# Mutating a nanobody against the phosphatase YidA

An aspartate on a loop of YidA, a phosphatase from Megamonas, meets the nanobody studied here through both its charged side chain and its backbone. Nearby, two helices present a mixture of charged and small nonpolar residues. All structures and binding effects below are computed, not measured, and may be mistaken.

Target sequence: MSIKLFATDLDGTLLNKNGEISPANKQAIKEMAKEGIIPTIATGRMYEASRRFAEQLELDVPIITYNGALIKSVSGKVYFEGFLPPKIVSEIYDYCKEMKYYFQTYQDDKLYYEAYTDKTRGYEEGINIKGCAIGEKVYELVDRIPKILVITTSNEESDEVARLFNEKFSGQAHAAKSQFNYVEIMAPNISKASGLHHLAEKLGLGIDEVMAIGDANNDVPMLKVAGFSAVMGSAKDDVKACGDVVVGDCEHDGVAEAIYKYVLKKDI

Starting nanobody: QVQLQESGGGLVQAGGSLRLSCAASGNISRFRLLGWYRQAPGKEREFVAGIISDNLIYADSVKGRFTISRDNAKNTVYLQMNSLKPEDTAVYYCAARERGALDAYWGQGTQVTVSS

Modelled complex:
Amino acid sequence: MSIKLFATDLDGTLLNKNGEISPANKQAIKEMAKEGIIPTIATGRMYEASRRFAEQLELDVPIITYNGALIKSVSGKVYFEGFLPPKIVSEIYDYCKEMKYYFQTYQDDKLYYEAYTDKTRGYEEGINIKGCAIGEKVYELVDRIPKILVITTSNEESDEVARLFNEKFSGQAHAAKSQFNYVEIMAPNISKASGLHHLAEKLGLGIDEVMAIGDANNDVPMLKVAGFSAVMGSAKDDVKACGDVVVGDCEHDGVAEAIYKYVLKKDI
Amino acid sequence: QVQLQESGGGLVQAGGSLRLSCAASGNISRFRLLGWYRQAPGKEREFVAGIISDNLIYADSVKGRFTISRDNAKNTVYLQMNSLKPEDTAVYYCAARERGALDAYWGQGTQVTVSS
């Protein structure tokens, strides 16, 4: 099998706990790129929050952002958009208001929320992005929405919120957790797996020529569909069961290990 | 279309052993995942053990006690369960997932009951 596209998750995979790409991971990615294998990032993050890492690797490749809802290159070329329909966005906002859920939304790669809170501060600090508190105008932002994020206070609350969303909006949207307190709401059929399919197709590649690496539940679709996949050592057992091999965690250069062992096939 | 049929469940005392079998109607060597999951009453289905591209993966709760294996000639997957505990009581499901697929084929399940 010949790998021609290498897709890595960002948080918990390419980035260490300090939010940095280790020197070993950077070197492995650059070596792989020199061999003609296209590196890419597959992430739930906004485009702006993702692009700076691709820039640091000196890559002008498409980046799969918002869990597959937007595929856009470093230079700004749009390869794919899978936005929530405006009517469904409006209904999701109304539901969040009724249930008293904190939510935030995204339009034109900018973060918006009704009011600044501890939840907004934690999110903004975590990905180094500043959003805008726009009061009730947030409910008017219904066009070009790649995702809506509900932030909760516990794993149990997030499980319940995701379950209720998937029941309420079955067939119109879907909800998935990205960490213990984040519930990501996207158009139906949007996932990192659909992102890999769309990108591979646009690059003239088969999905069997794609390798993927990730660590969390929102990575599972891409781990399953990629021709070869690696799972981070920190992942839960049911996530590990979705990939071909297990590598070290993000503190032990698992991305570099995956590249050297399974893409470049040299001793490290 | 592949059908999976589990067998070998039953009632056993704590500390005992059982061997589960999963017979497939088709060639199991083509599956990316061959595995066992379980579901206790009132709980979510959870992963137990899997064979993934020749690698063996076990849930932490069963490591050292359970062994997964396969016989490609018989299209059968096995789960050897030793040192059974009451908390192992569940319906055990065989699962098989094809390369590139999001969904797995599932068996009907076999009951394992471990008494104190």

Numbering runs sequentially along each chain, without an antibody scheme. The aspartate is the target's Asp244, and the helices carry its Pro221, Lys224 and Val225 on one side and Asp237, Asp238, Lys240 and Ala241 on the other. Every mutation is in the nanobody, and each mutant is compared with the baseline, the best design up to that point.

## G100E

Gly100, in CDR3, only grazes the target's Lys224 and Val225. The model estimates that G100E greatly diminishes binding, and the baseline is unchanged. The mutant has no reliable docked position. One possible reason is that glutamate brings a negative charge toward the target's Asp208 and a partly nonpolar surface.

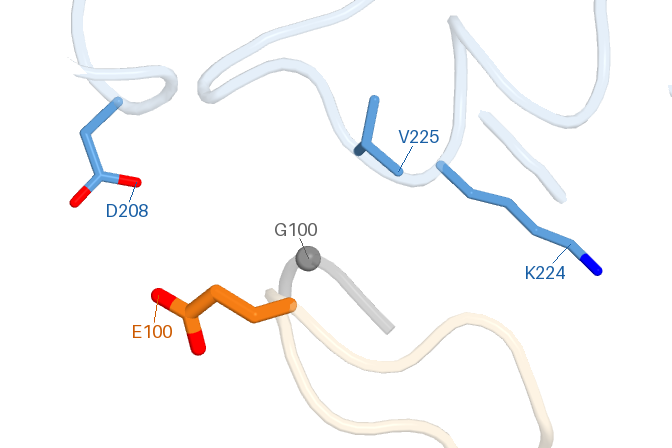
G100E overlaid on the baseline pose near target Asp208, Lys224 and Val225, with the old side chain gray, the new one orange and target residues blue. In every panel, a dashed line is a polar contact in that particular model; the text goes by what most predictions agree on, which may be fewer bonds.

## G100F

The same lightly engaged glycine now becomes phenylalanine. Owing to G100F, the complex is predicted to strengthen, and this mutant becomes the baseline. The ring lies against the target's Ile207 and Asp208. The position evidently has room for a large side chain, and an uncharged ring probably gains by covering the isoleucine.

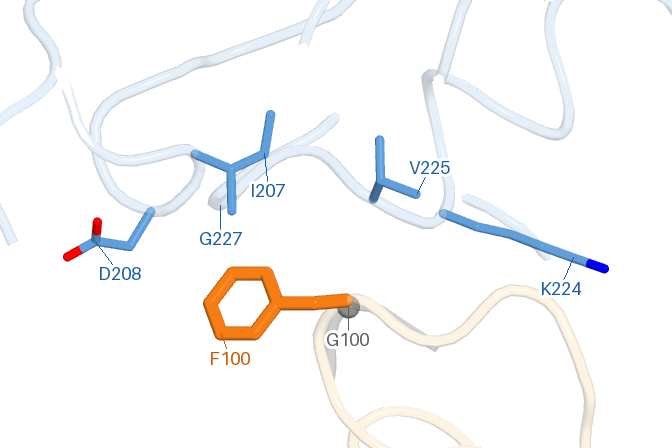
G100F with target Ile207, Asp208, Lys224 and Val225.

## R97L

Arg97, in CDR3, rests against the target's Lys224, although both are positively charged. R97L sharply weakens predicted binding and is discarded. The model cannot place the mutant with confidence, so the contacts offer no explanation. Arginine's reach or polar tip may be worth more than the repulsion costs.

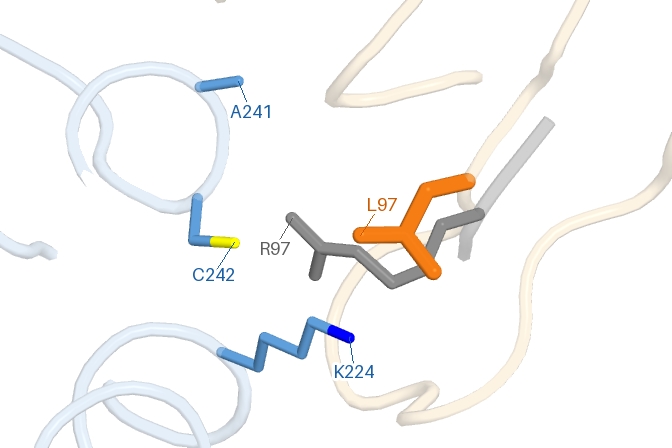
R97L with target Lys224, Ala241 and Cys242.

## S53T/A101G

Ser53, in CDR2, hydrogen bonds to the target's Asp244, while Ala101, in CDR3, brushes Lys224. With S53T/A101G, expected binding falls far below the baseline, and neither mutation is kept. No dependable complex emerges. Threonine's extra methyl might crowd the hydrogen bond, or glycine might loosen CDR3; the pair cannot distinguish these causes.

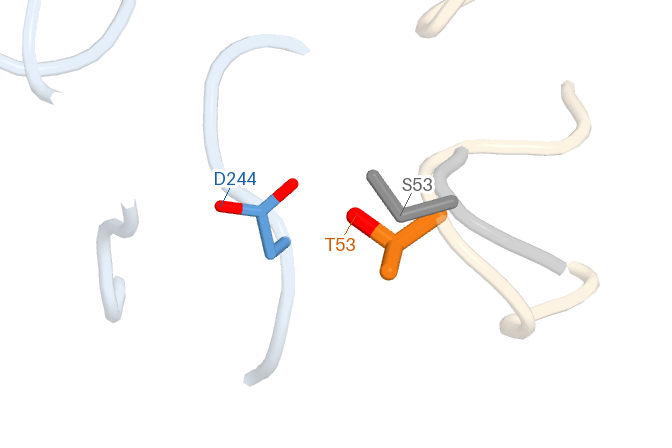
S53T overlaid on the baseline pose beside target Asp244.

## F100Q/L102M

Phe100 covers the target's Ile207 and Asp208. Leu102, also in CDR3, nestles against Pro221, Lys224 and Val225, and its backbone hydrogen bonds to Lys224. The model estimates that F100Q/L102M diminishes binding, so the baseline stands.

Gln100 lies against the target's Val225 and Ala226 and hydrogen bonds to the Val225 backbone. Met102 keeps leucine's contacts except that with Val225, and the nanobody's Arg97 gains a hydrogen bond to the target's Ala241 backbone. The added polar contacts apparently fail to repay the lost packing, though neither mutation can be blamed alone.

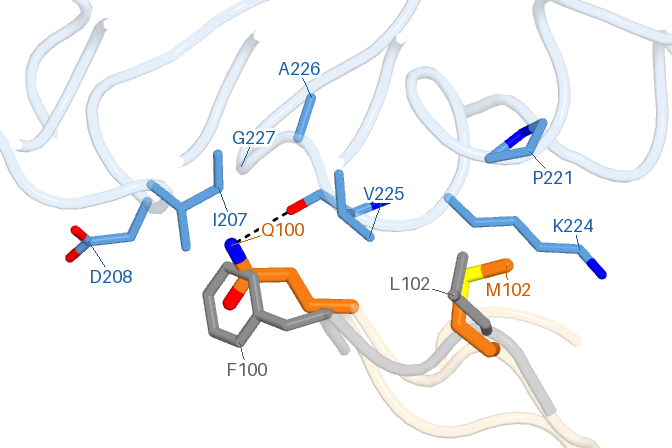
F100Q/L102M with target Ile207, Asp208, Pro221, Lys224, Val225 and Ala226.

## R32D/R97E

Arg32, in CDR1, forms a salt bridge with the target's Asp244 and hydrogen bonds to Ser229 and the backbones of Lys224 and Ala226. Arg97 adjoins Lys224. Owing to R32D/R97E, the modelled complex weakens severely, and both arginines stay.

The mutant finds no convincing placement. Aspartate at 32 cannot donate arginine's side-chain hydrogen bonds and would probably repel Asp244. Any attraction between Glu97 and Lys224 is not enough to rescue the pair.

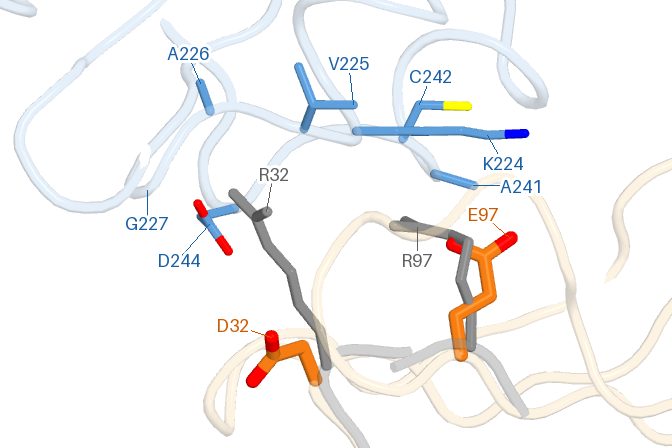
R32D/R97E overlaid on the baseline pose near target Lys224, Ala226, Ala241 and Asp244.

## I52Y

Ile52, in CDR2, sits against the target's Ala241. I52Y strongly reduces predicted binding and is dropped. Its docking is uncertain, but a plausible reading is that the small alanine lets the two proteins approach too closely to accommodate a tyrosine ring.

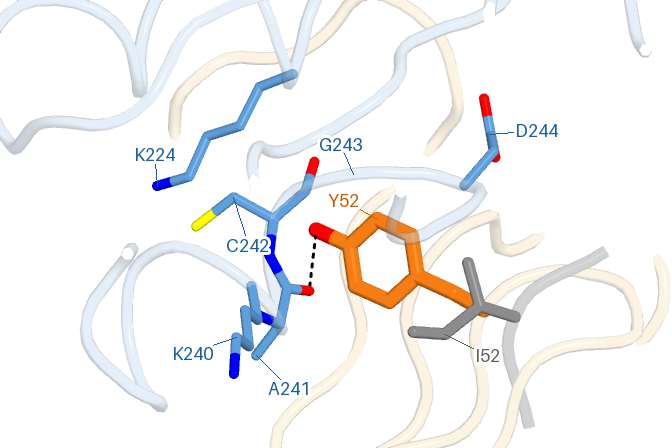
I52Y with target Lys240, Ala241 and Asp244.

## I57L

Ile57, further along CDR2, leans on the target's Lys240. With I57L, computed binding improves, giving a new baseline that also retains G100F. Leu57 contacts both Lys240 and Ala241. Leucine is the same size as isoleucine but branches farther from the backbone, which probably fits it better to the lysine's hydrocarbon stem and the neighboring methyl group.

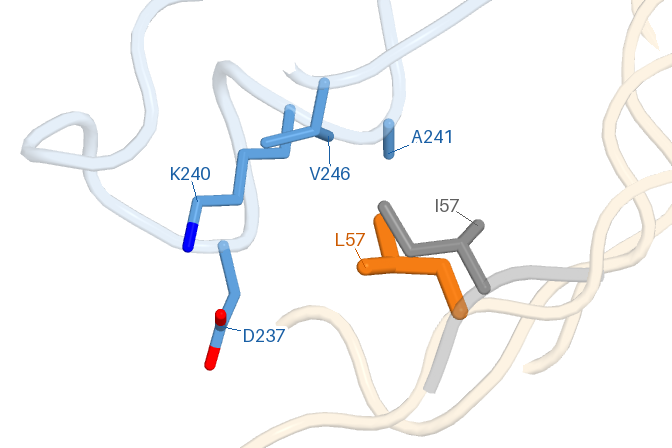
I57L with target Asp237, Lys240, Ala241 and Val246.

## L33Y/A101W

Leu33, in CDR1, makes only glancing contact with the target's Ala241, as Ala101 does with Lys224. The model estimates that L33Y/A101W greatly diminishes binding, and the baseline holds. No trustworthy arrangement is found. Light contact need not mean spare room: either ring could crowd the interface or distort the nanobody's own loops.

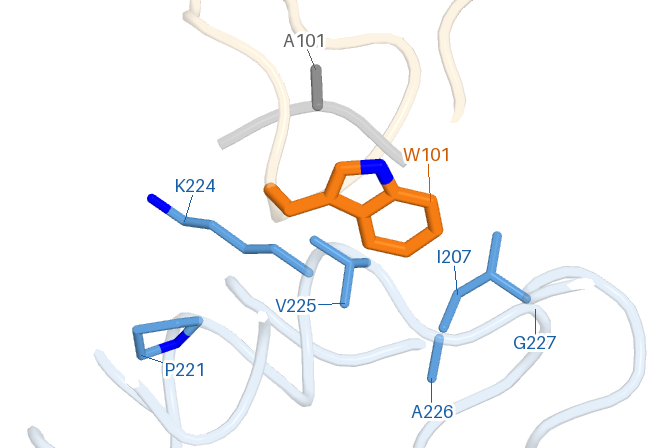
A101W overlaid on the baseline pose near target Pro221, Lys224 and Val225.

## Y58V/A59R

Tyr58 and Ala59, at the end of CDR2, both skim the target's Asp237. Owing to Y58V/A59R, the complex is expected to strengthen, and both mutations enter the baseline.

Val58 has no persistent contact with the target, while Arg59 lies along Asp237 and forms a salt bridge with Asp238. A long, positive side chain suits these adjacent acids and is the likelier source of the gain, but neither mutation is tested alone.

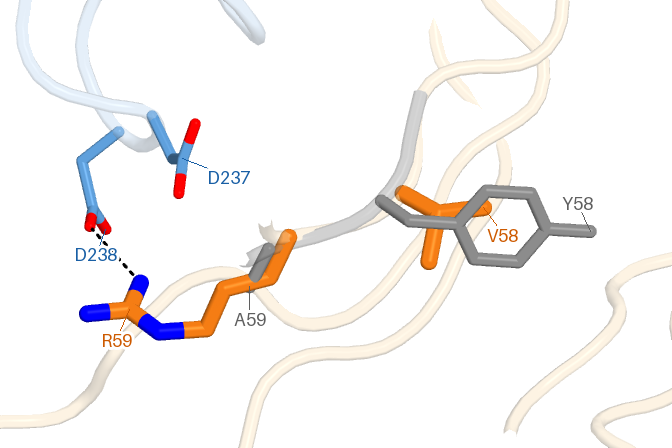
Y58V/A59R with target Asp237 and Asp238.

## L57I/L102M

Leu57 contacts the target's Lys240 and Ala241, and Leu102 contacts Pro221, Lys224 and Val225. L57I/L102M weakens predicted binding, so both leucines remain.

Ile57 merely brushes Lys240 and Val246, and Met102 again lacks the Val225 contact. The earlier single mutation favored leucine at 57, so reversing it probably accounts for some of the loss. Methionine's share is unresolved.

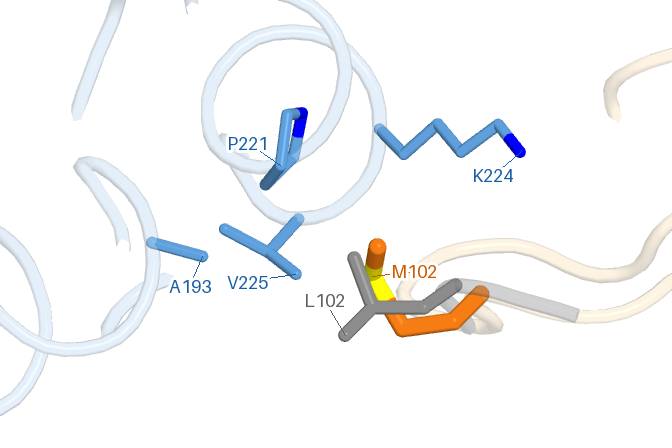
L102M with target Pro221, Lys224 and Val225.

## N55E

Asn55, in CDR2, hydrogen bonds to the backbone of the target's Asp244. With N55E, modelled binding drops far below the baseline, and asparagine is retained. The mutant settles into no credible position. Glutamate is longer, lacks the amide's hydrogen bond donor and brings negative charge near Asp244, any of which could explain the result.

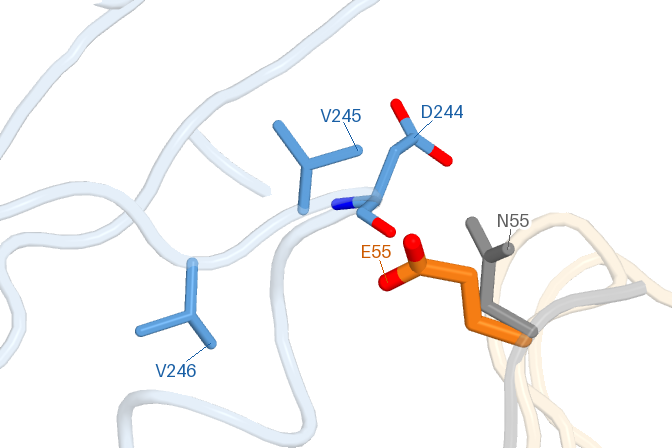
N55E overlaid on the baseline pose beside target Asp244, Val245 and Val246.

## R32V

Arg32, which links the target's Lys224, Ala226, Ser229 and Asp244, now changes alone. The model estimates that R32V greatly diminishes binding, and it is not carried forward.

Val32 scarcely reaches Asp244, and the nanobody's Asn55 loses its hydrogen bond to that residue. In CDR3, Arg99 takes up a salt bridge with Asp244, and Phe100 forms a backbone-to-backbone hydrogen bond with Lys224. These apparently cannot replace Arg32's network. Since valine adds no negative charge, losing the arginine seems costly in itself.

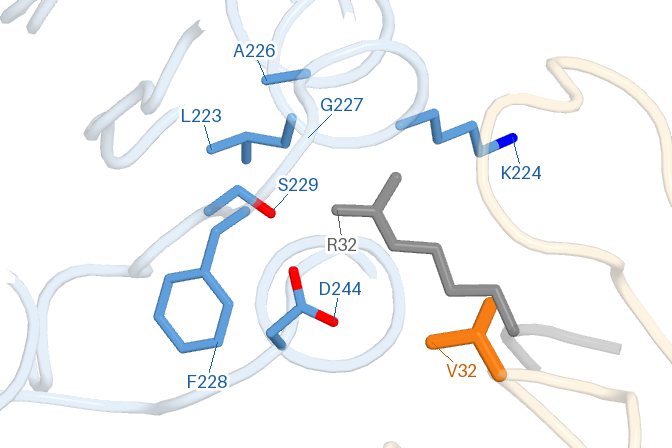
R32V with target Lys224, Ala226, Ser229 and Asp244.

## L57Y/L102Y

Leu57 rests on the target's helix at Lys240 and Ala241, and Leu102 on the helix at Pro221, Lys224 and Val225. Owing to L57Y/L102Y, the predicted complex weakens drastically, and the baseline is unchanged. The model gives no secure docking. Tyrosine may be too long and rigid at one or both positions.

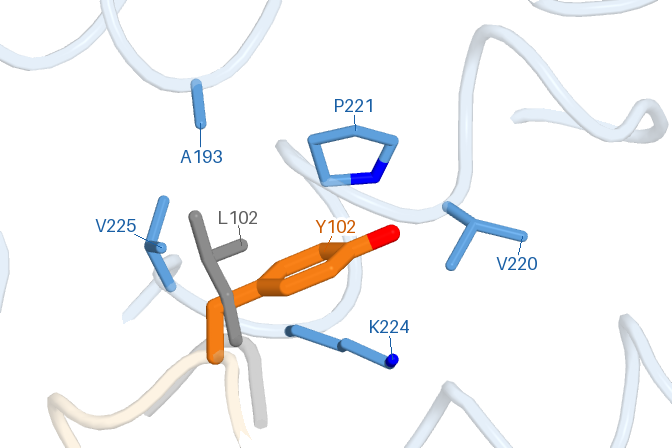
L102Y overlaid on the baseline pose near target Pro221, Lys224 and Val225.

## The resulting design

The best design carries I57L/Y58V/A59R/G100F. It is predicted to bind far better than the starting nanobody, with a confidently modelled interface.

Final nanobody: QVQLQESGGGLVQAGGSLRLSCAASGNISRFRLLGWYRQAPGKEREFVAGIISDNLLVRDSVKGRFTISRDNAKNTVYLQMNSLKPEDTAVYYCAARERFALDAYWGQGTQVTVSS

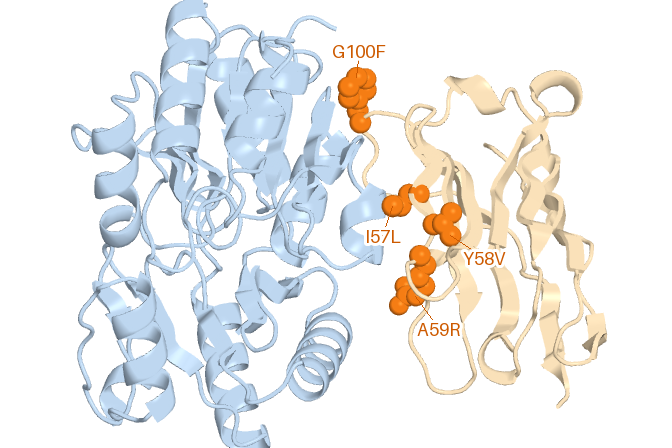
The final complex, with the target pale blue, the nanobody pale orange and the side chains that differ from the start as orange spheres.

## What the target wants from a binder

The predictions favor a polar network around the target's Asp244. Nanobody position 32 calls for arginine, which pairs with that acid and also reaches Ser229 and the backbone of Lys224 and Ala226. Ser53 and Asn55 add hydrogen bonds from short, neutral side chains. Arg97 is worth keeping despite its proximity to the target's Lys224, and in the final model it hydrogen bonds to the Ala241 backbone.

Against the helices, the predictions favor medium-sized aliphatic side chains: Ile52 and Leu57 over the target's Ala241, and Leu102 against Pro221, Lys224 and Val225. The framework's Phe47, never varied, covers Asp237, Asp238 and Ala241. Gains are predicted from phenylalanine at 100, beside the target's Ile207, and from arginine at 59, beside Asp237 and Asp238, although the latter is seen only together with Val58.

The changes to avoid are shortening Arg32 or Arg97, placing acids at 32, 55 or 100, and putting tyrosine at 52. Large rings at 33, 57, 101 and 102 also look unfavorable, as does S53T/A101G, but that evidence comes only from paired mutations.